The target is a YlxP-like protein from Actinomycetota.

Target sequence: MFVGALELDILLGDVHSLKQKRSVVRPVLAEVRKRFAVSVAEAGHTDLHRRTLIGVAVVAEAGEHVRDVLDSCERYVASRPEFELLSAHRRLLGPDD

Starting minibinder: QNRYYSYGYYMNIIKNAAKAKENAEKFFADFTEKDLEEIKKFKVEQVKKYEPYFGEKVTPEEILSMNKEELADLAAELQKAIRKAQ

Predicted starting complex, target first:
């Protein structure tokens, strides 16, 4: 069993309120969850209007599959015109960890 | 159908010099020099990953020496390349 985590640090465009931030971010979280069958949530920068940390987690039998899923999630988020992806950090936990 | 596009998305669609400069200034205004170094390292990896779709030739050394305005211009061009790769 392999577990993968992905942290995406994201700058938002001209967002001026937490309500507006929610309307920009929530649809993307829902699409990532549905399209890639992962656990996804905002995991940081919750008090900032123009920044969010999106956390993704996935479990699979093969480490390659975990990596492929996380790659797809990162690519999808990075393709969103309302987002600027600032960094992506990953952690992979295998059966011997 | 695609009602999730933000004001920032519209600014990216309207590709003019004044808007590009305004976005650059807003994009990185509050970053420390340490934060910018990490962002530059990530941009080096993104440019490498999307090179076939990226219109500009830029070296890692050039990216690592960019100021905030140059980095925001690079980010805008890179996003175009990422969308082409979809």

All structures and binding changes here are computed predictions, not laboratory measurements.

What happens if the binder takes Y5F in a loop and K43F in helix 3? The starting design, our first reference, has no reliable placement on the target, so neither old residue has a known partner. Computed binding goes down. Removing a hydroxyl and a positive charge leaves the placement uncertain, with no contacts to explain the drop.

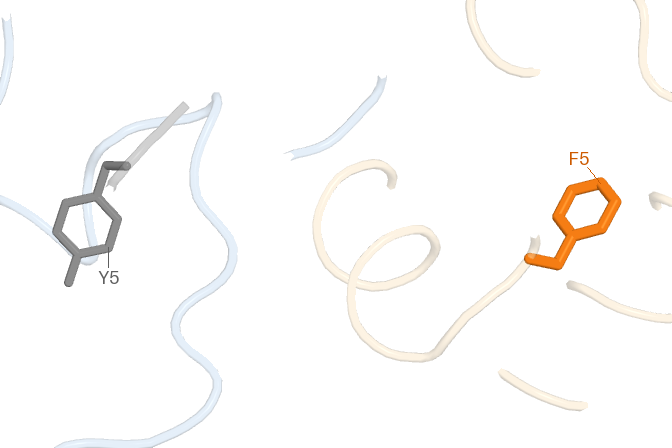
Y5F, with the old side chain gray and the new one orange; target residues, blue in close-ups, are too distant to appear. These views use one predicted model apiece and draw its polar contacts as dashes; the text follows the consensus of the predictions, so the two can differ.

How about two small polar residues in helix 3, K43N and Y50D? Like the lysine, the tyrosine has no dependable contact in the reference. This design ranks lower. The helix loses a ring and becomes more negative, but without a settled complex the cause is unclear.

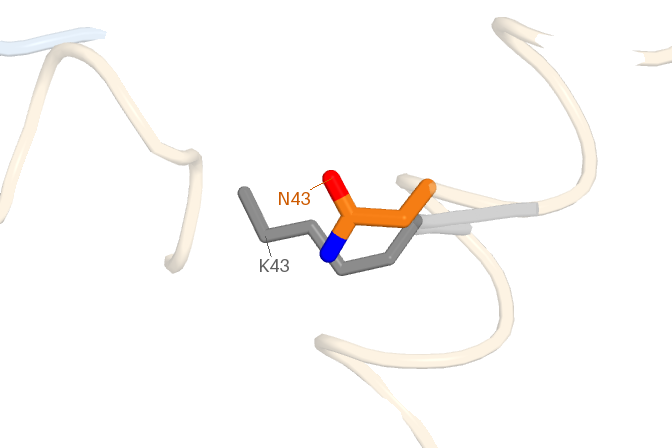
K43N, with no target residue near enough to draw.

Does it matter if M11S shortens a side chain in helix 1 while R83I removes a charge from helix 5? Neither original residue can be placed against the target. Predicted binding stays about level. The new residues find no clear partners either, and the start remains the reference.

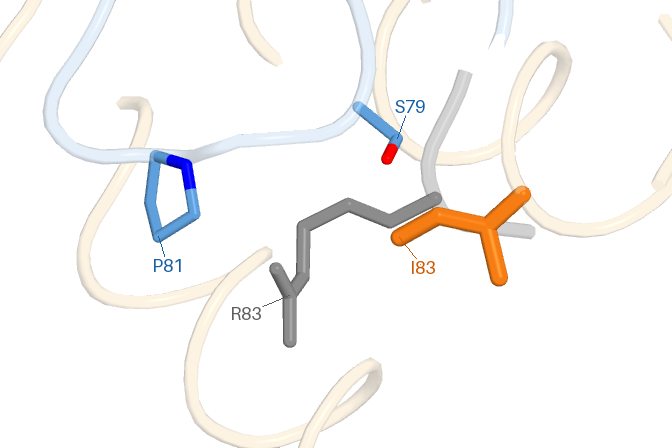
R83I beside target S79 and P81.

What comes of K26T in helix 2 together with Y50G? Both shrink large residues whose contacts are unresolved. The pair is predicted to weaken binding, and the binder still has no definite position. Threonine and glycine both tend to form helices less readily than the residues they replace, which may contribute.

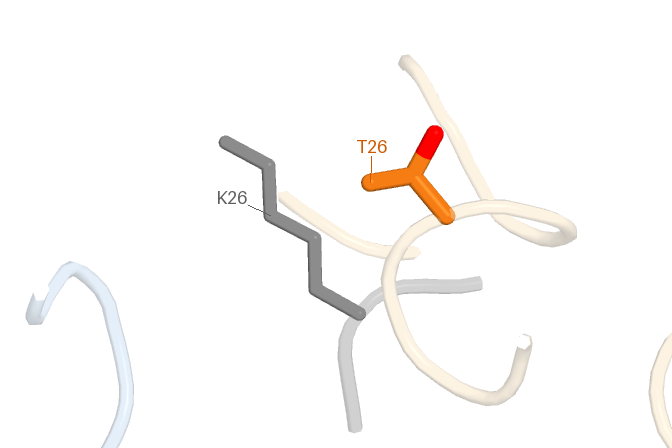
K26T, with no target residue in drawing range.

Suppose F28L trims a ring from helix 2 and K43E reverses a charge in helix 3: how does the design fare? With neither old side chain tied to a partner, there is little to guess from. It ranks below the reference, and no trustworthy contacts emerge to say why.

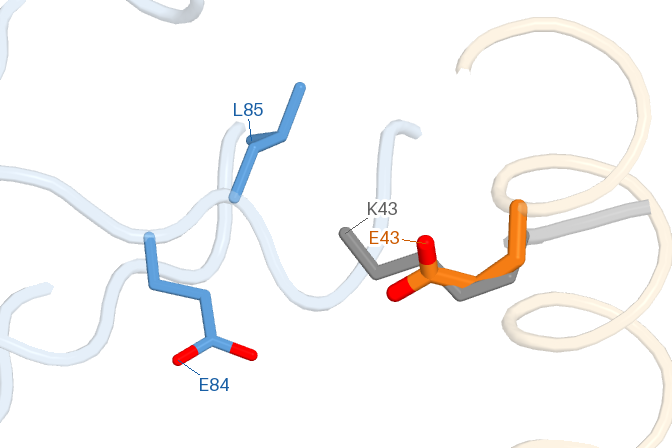
K43E with target E84 and L85.

What if M11E and Y50K add one charge of each sign? The methionine and tyrosine they replace have no established contacts. Together they are expected to reduce affinity. The complex remains ill defined, and the effects of the two replacements cannot be separated.

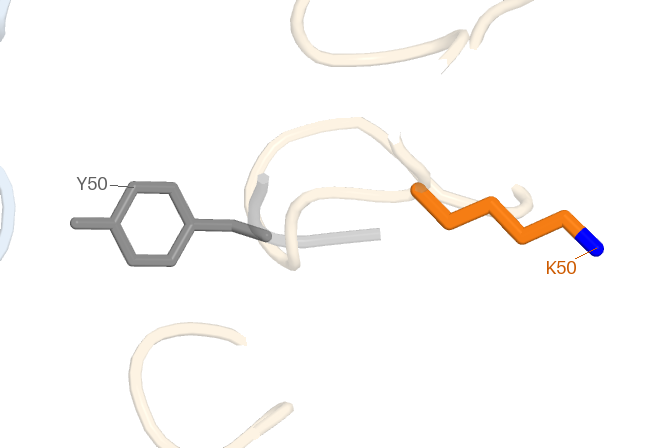
Y50K, with no target residue close enough to show.

What does a much larger side chain, A75Y, do in helix 5? The alanine has no assigned target neighbor. Computed binding falls. A bulky ring might be hard to accommodate here, though the uncertain placement makes that a guess.

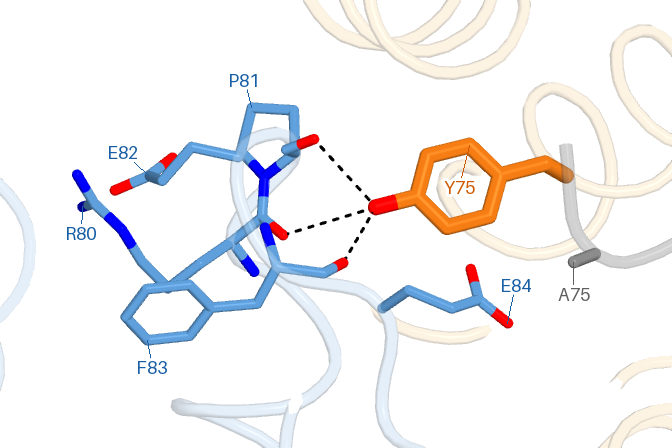
A75Y alongside the target stretch from R80 to E84.

Does one added hydroxyl, F31Y, make a difference? The phenylalanine sits in a binder loop, its contacts undetermined. The ranking hardly moves. The tyrosine only grazes target R51, apparently too lightly to matter, and is not kept.

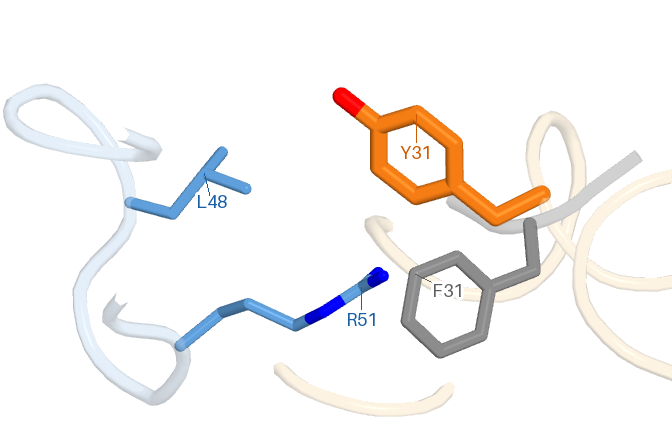
F31Y with target L48 and R51.

What about the conservative pair Y4F and S6T? Both residues lie in the binder's opening loop, without identifiable partners. Predicted binding is essentially unchanged. Neither new side chain keeps in touch with the target, which may be why.

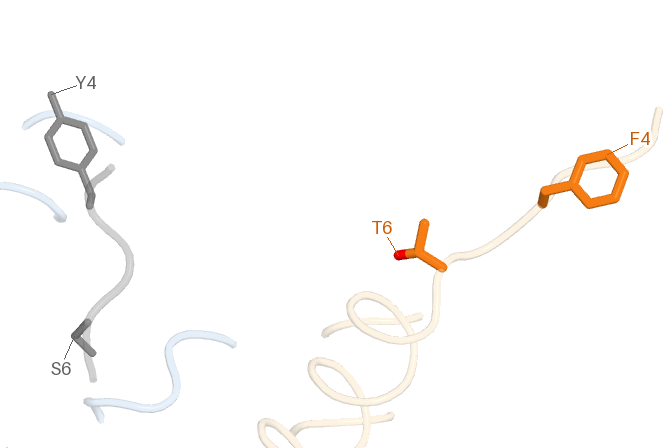
Y4F and S6T, with no target residue near enough to include.

How does the same loop respond to Y5H? Histidine offers a smaller polar ring than the tyrosine, which has no defined contact. This design ranks about even with the reference. The histidine makes no lasting contact, and the starting sequence carries on unchanged.

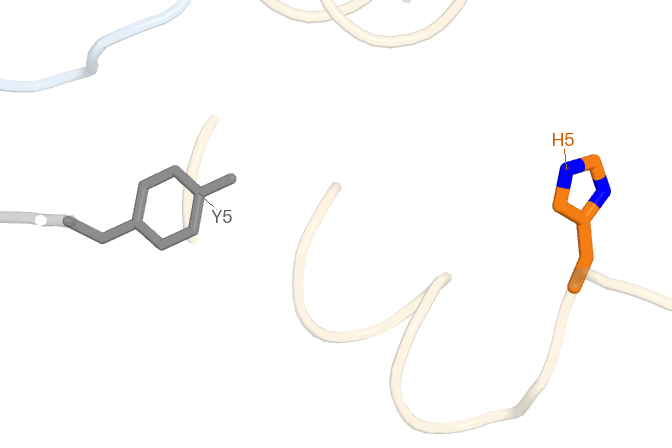
Y5H, with the target too far away to draw.

What follows from K26H in helix 2 and Q79K in helix 5? Neither outgoing residue has a partner we can name. The pair is predicted to strengthen binding, and this design becomes the reference.

There is now a defined interface to read. Binder H26 rests against target G13 and D14 and hydrogen bonds to R50. Binder K79 lies against target S79 and R80 and hydrogen bonds to the backbone of A78, R80 and F83. Lysine's long reach and charged tip plausibly suit this cluster of carbonyl oxygens, although either replacement could be behind the gain.

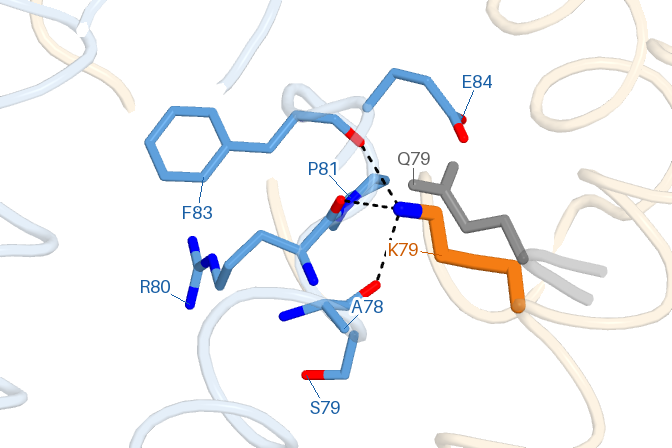
Q79K among target A78, S79, R80, P81, F83 and E84.

What is the effect of F42L in helix 3 with Q86R at the binder's tail? F42 lies along the target strand from L85 to A88, while Q86 touches target R75 and S79, hydrogen bonding to S79 and the backbone of R75. Computed binding drops sharply, and the design is set aside. The binder no longer has a reliable placement. Leucine may cover the strand less well than a flat ring, or arginine may be repelled by target R75, or both.

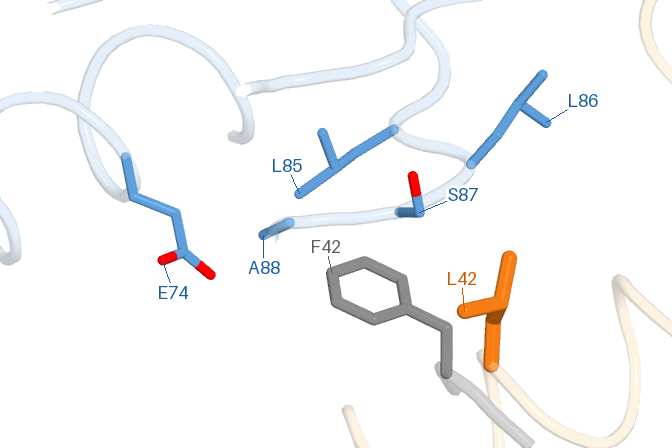
F42L with target E74 and the strand from L85 to A88.

How do two lysines, F31K in a loop and E69K in helix 5, change things? F31 nestles against target L11 and L86, whereas E69 has no persistent contact. The design ranks higher, so both replacements carry forward.

Binder K31 still touches target L11, presumably through its hydrocarbon stem. Elsewhere, binder K19 and A20 reach target P81, and binder H26 gains a backbone hydrogen bond with target R50. These additions could explain the gain, as could the binder's more positive charge, even though K69 does not engage the target.

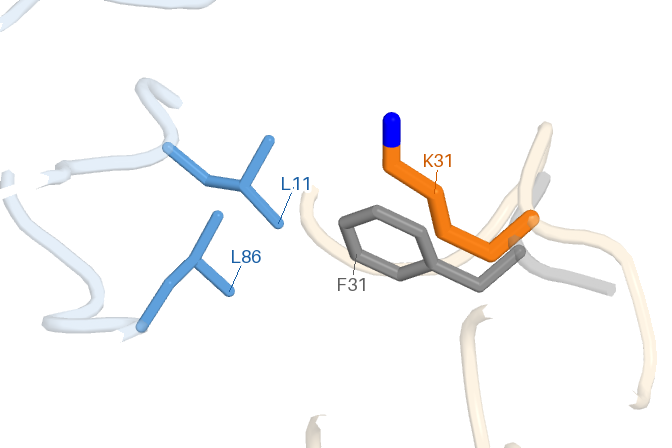
F31K next to target L11 and L86.

What happens with F27R in helix 2 and A75T in helix 5? F27 touches target L11, L12 and G13 as well as E82, F83 and E84, and makes a backbone hydrogen bond with R50. A75 just brushes target E84. The pair is predicted to destabilize the complex greatly and is dropped.

Binder R27 only hydrogen bonds to the backbone of target P81, while T75 still skims E84. Binder H26 loses its contact with target G13 and its backbone bond with R50, and binder K79 trades target S79 for P81. The likeliest cause is the loss of a ring that bridges two target segments, though T75 may contribute.

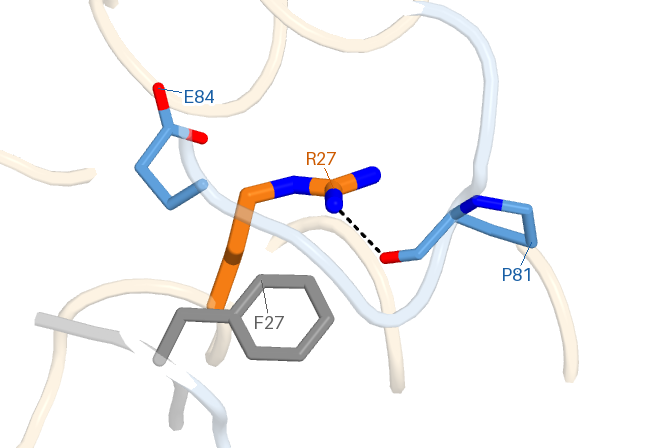
F27R with target P81 and E84.

Where do E45K in helix 3 and K80A in helix 5 lead? Neither old residue holds a steady contact with the target. Computed binding goes up, making this the new reference.

The new residues also stay off the interface, but contacts change elsewhere. Binder D35 and I39 now meet target L11, and binder D30 approaches the similarly charged target D14. Binder K19 and A20 let go of target P81, and H26 leaves target G13. An indirect effect through charge or helix stability is possible, but these mixed changes offer no clear explanation.

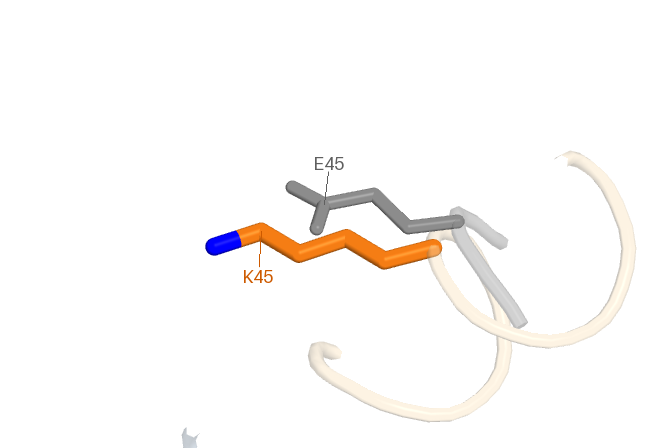
E45K, with no target residue close enough to appear.

What if N23T in helix 2 accompanies K31L? N23 lightly touches target P81, and K31 leans on target L11 while sitting near the positive charge of target R50. This design ranks far lower, so the reference stands.

The binder shifts, and neither new residue keeps a target contact. Binder I39 picks up target L86, but F27 loses target F83, D35 loses target L11, and D30 moves away from target D14. Leucine might look like a natural partner for L11, yet it does not settle there. Either it or the branched threonine in the helix may disturb the fit.

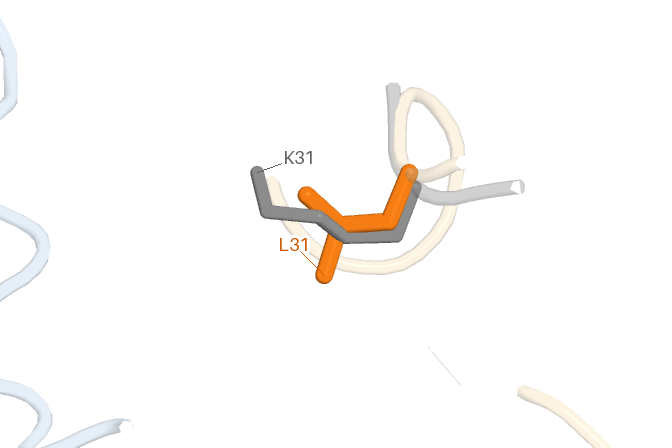
K31L, with no target residue within drawing distance.

What does M11E do on its own in the current reference? The methionine, in helix 1, has no regular target partner. The replacement is expected to enhance affinity by a large margin, and it is kept.

Binder E11 forms a salt bridge with target R80, the probable source of the gain. The same replacement ranks lower when paired with Y50K in the starting design. Y50K may mask its benefit there, or the salt bridge may need an interface that is already in place.

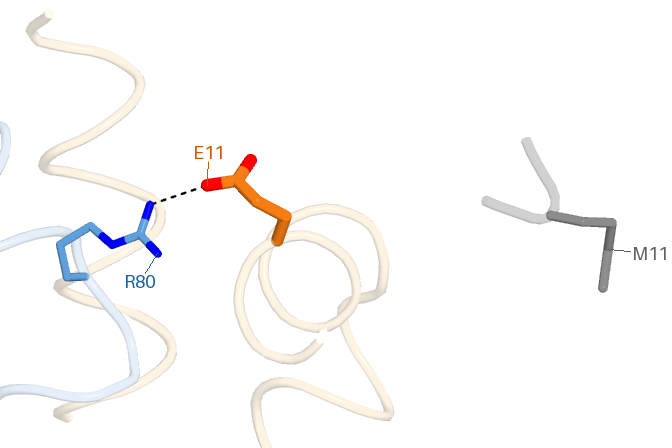
M11E with target R80.

How does the binder take F27V and D30A? F27 contacts target L11, L12, G13, F83 and E84, while D30, in a loop, forms a salt bridge with target R50 but lies near the negative D14. Computed binding goes down steeply, and no dependable placement remains. Valine is probably too small to stand in for the ring, and alanine gives up the salt bridge along with the repulsion. Their shares of the loss are unknown.

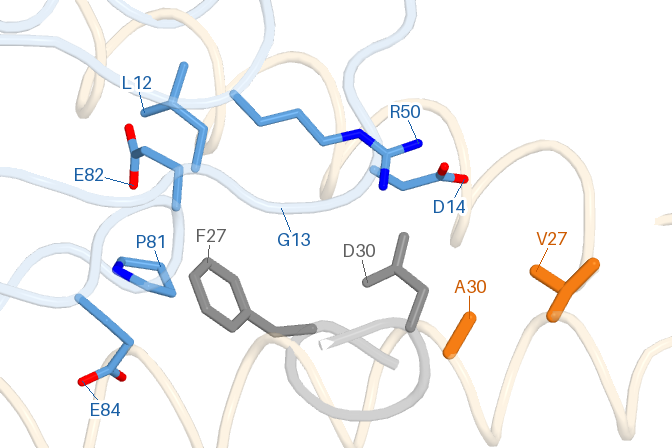
F27V and D30A with target L12, G13, D14, R50, P81, E82 and E84.

The best design overall carries M11E, K26H, F31K, E45K, E69K, Q79K and K80A. It ranks far above the start and has a confidently predicted interface.

Final sequence: QNRYYSYGYYENIIKNAAKAKENAEHFFADKTEKDLEEIKKFKVKQVKKYEPYFGEKVTPEEILSMNKKELADLAAELKAAIRKAQ

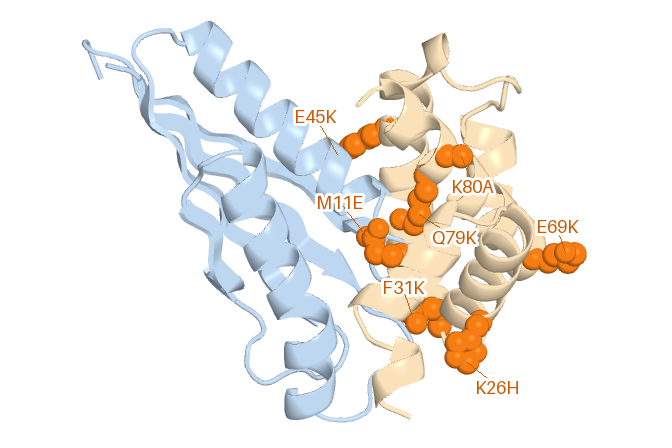
The final complex, with the target pale blue, the binder pale orange and side chains that differ from the start as orange spheres.

For this target, the predictions favor aromatic rings at binder positions 27 and 42, the first bridging target L11 to G13 with F83 and E84, the second covering the strand from L85 to A88. They also favor glutamate at position 11 to pair with target R80, the only gain traced to a single replacement. Lysine at 79, bonding to the target backbone around R80 and pairing with E84, is favored jointly with histidine at 26 beside target D14.

In support, binder K31 hydrogen bonds to the backbone of target L12, D30 pairs with target R50, K43 with target E84, and Q86 bonds to target R75 and S79. The predictions argue against arginine or valine at 27, leucine at 31 or 42, and arginine at 86, with the caution that each appears only alongside another replacement.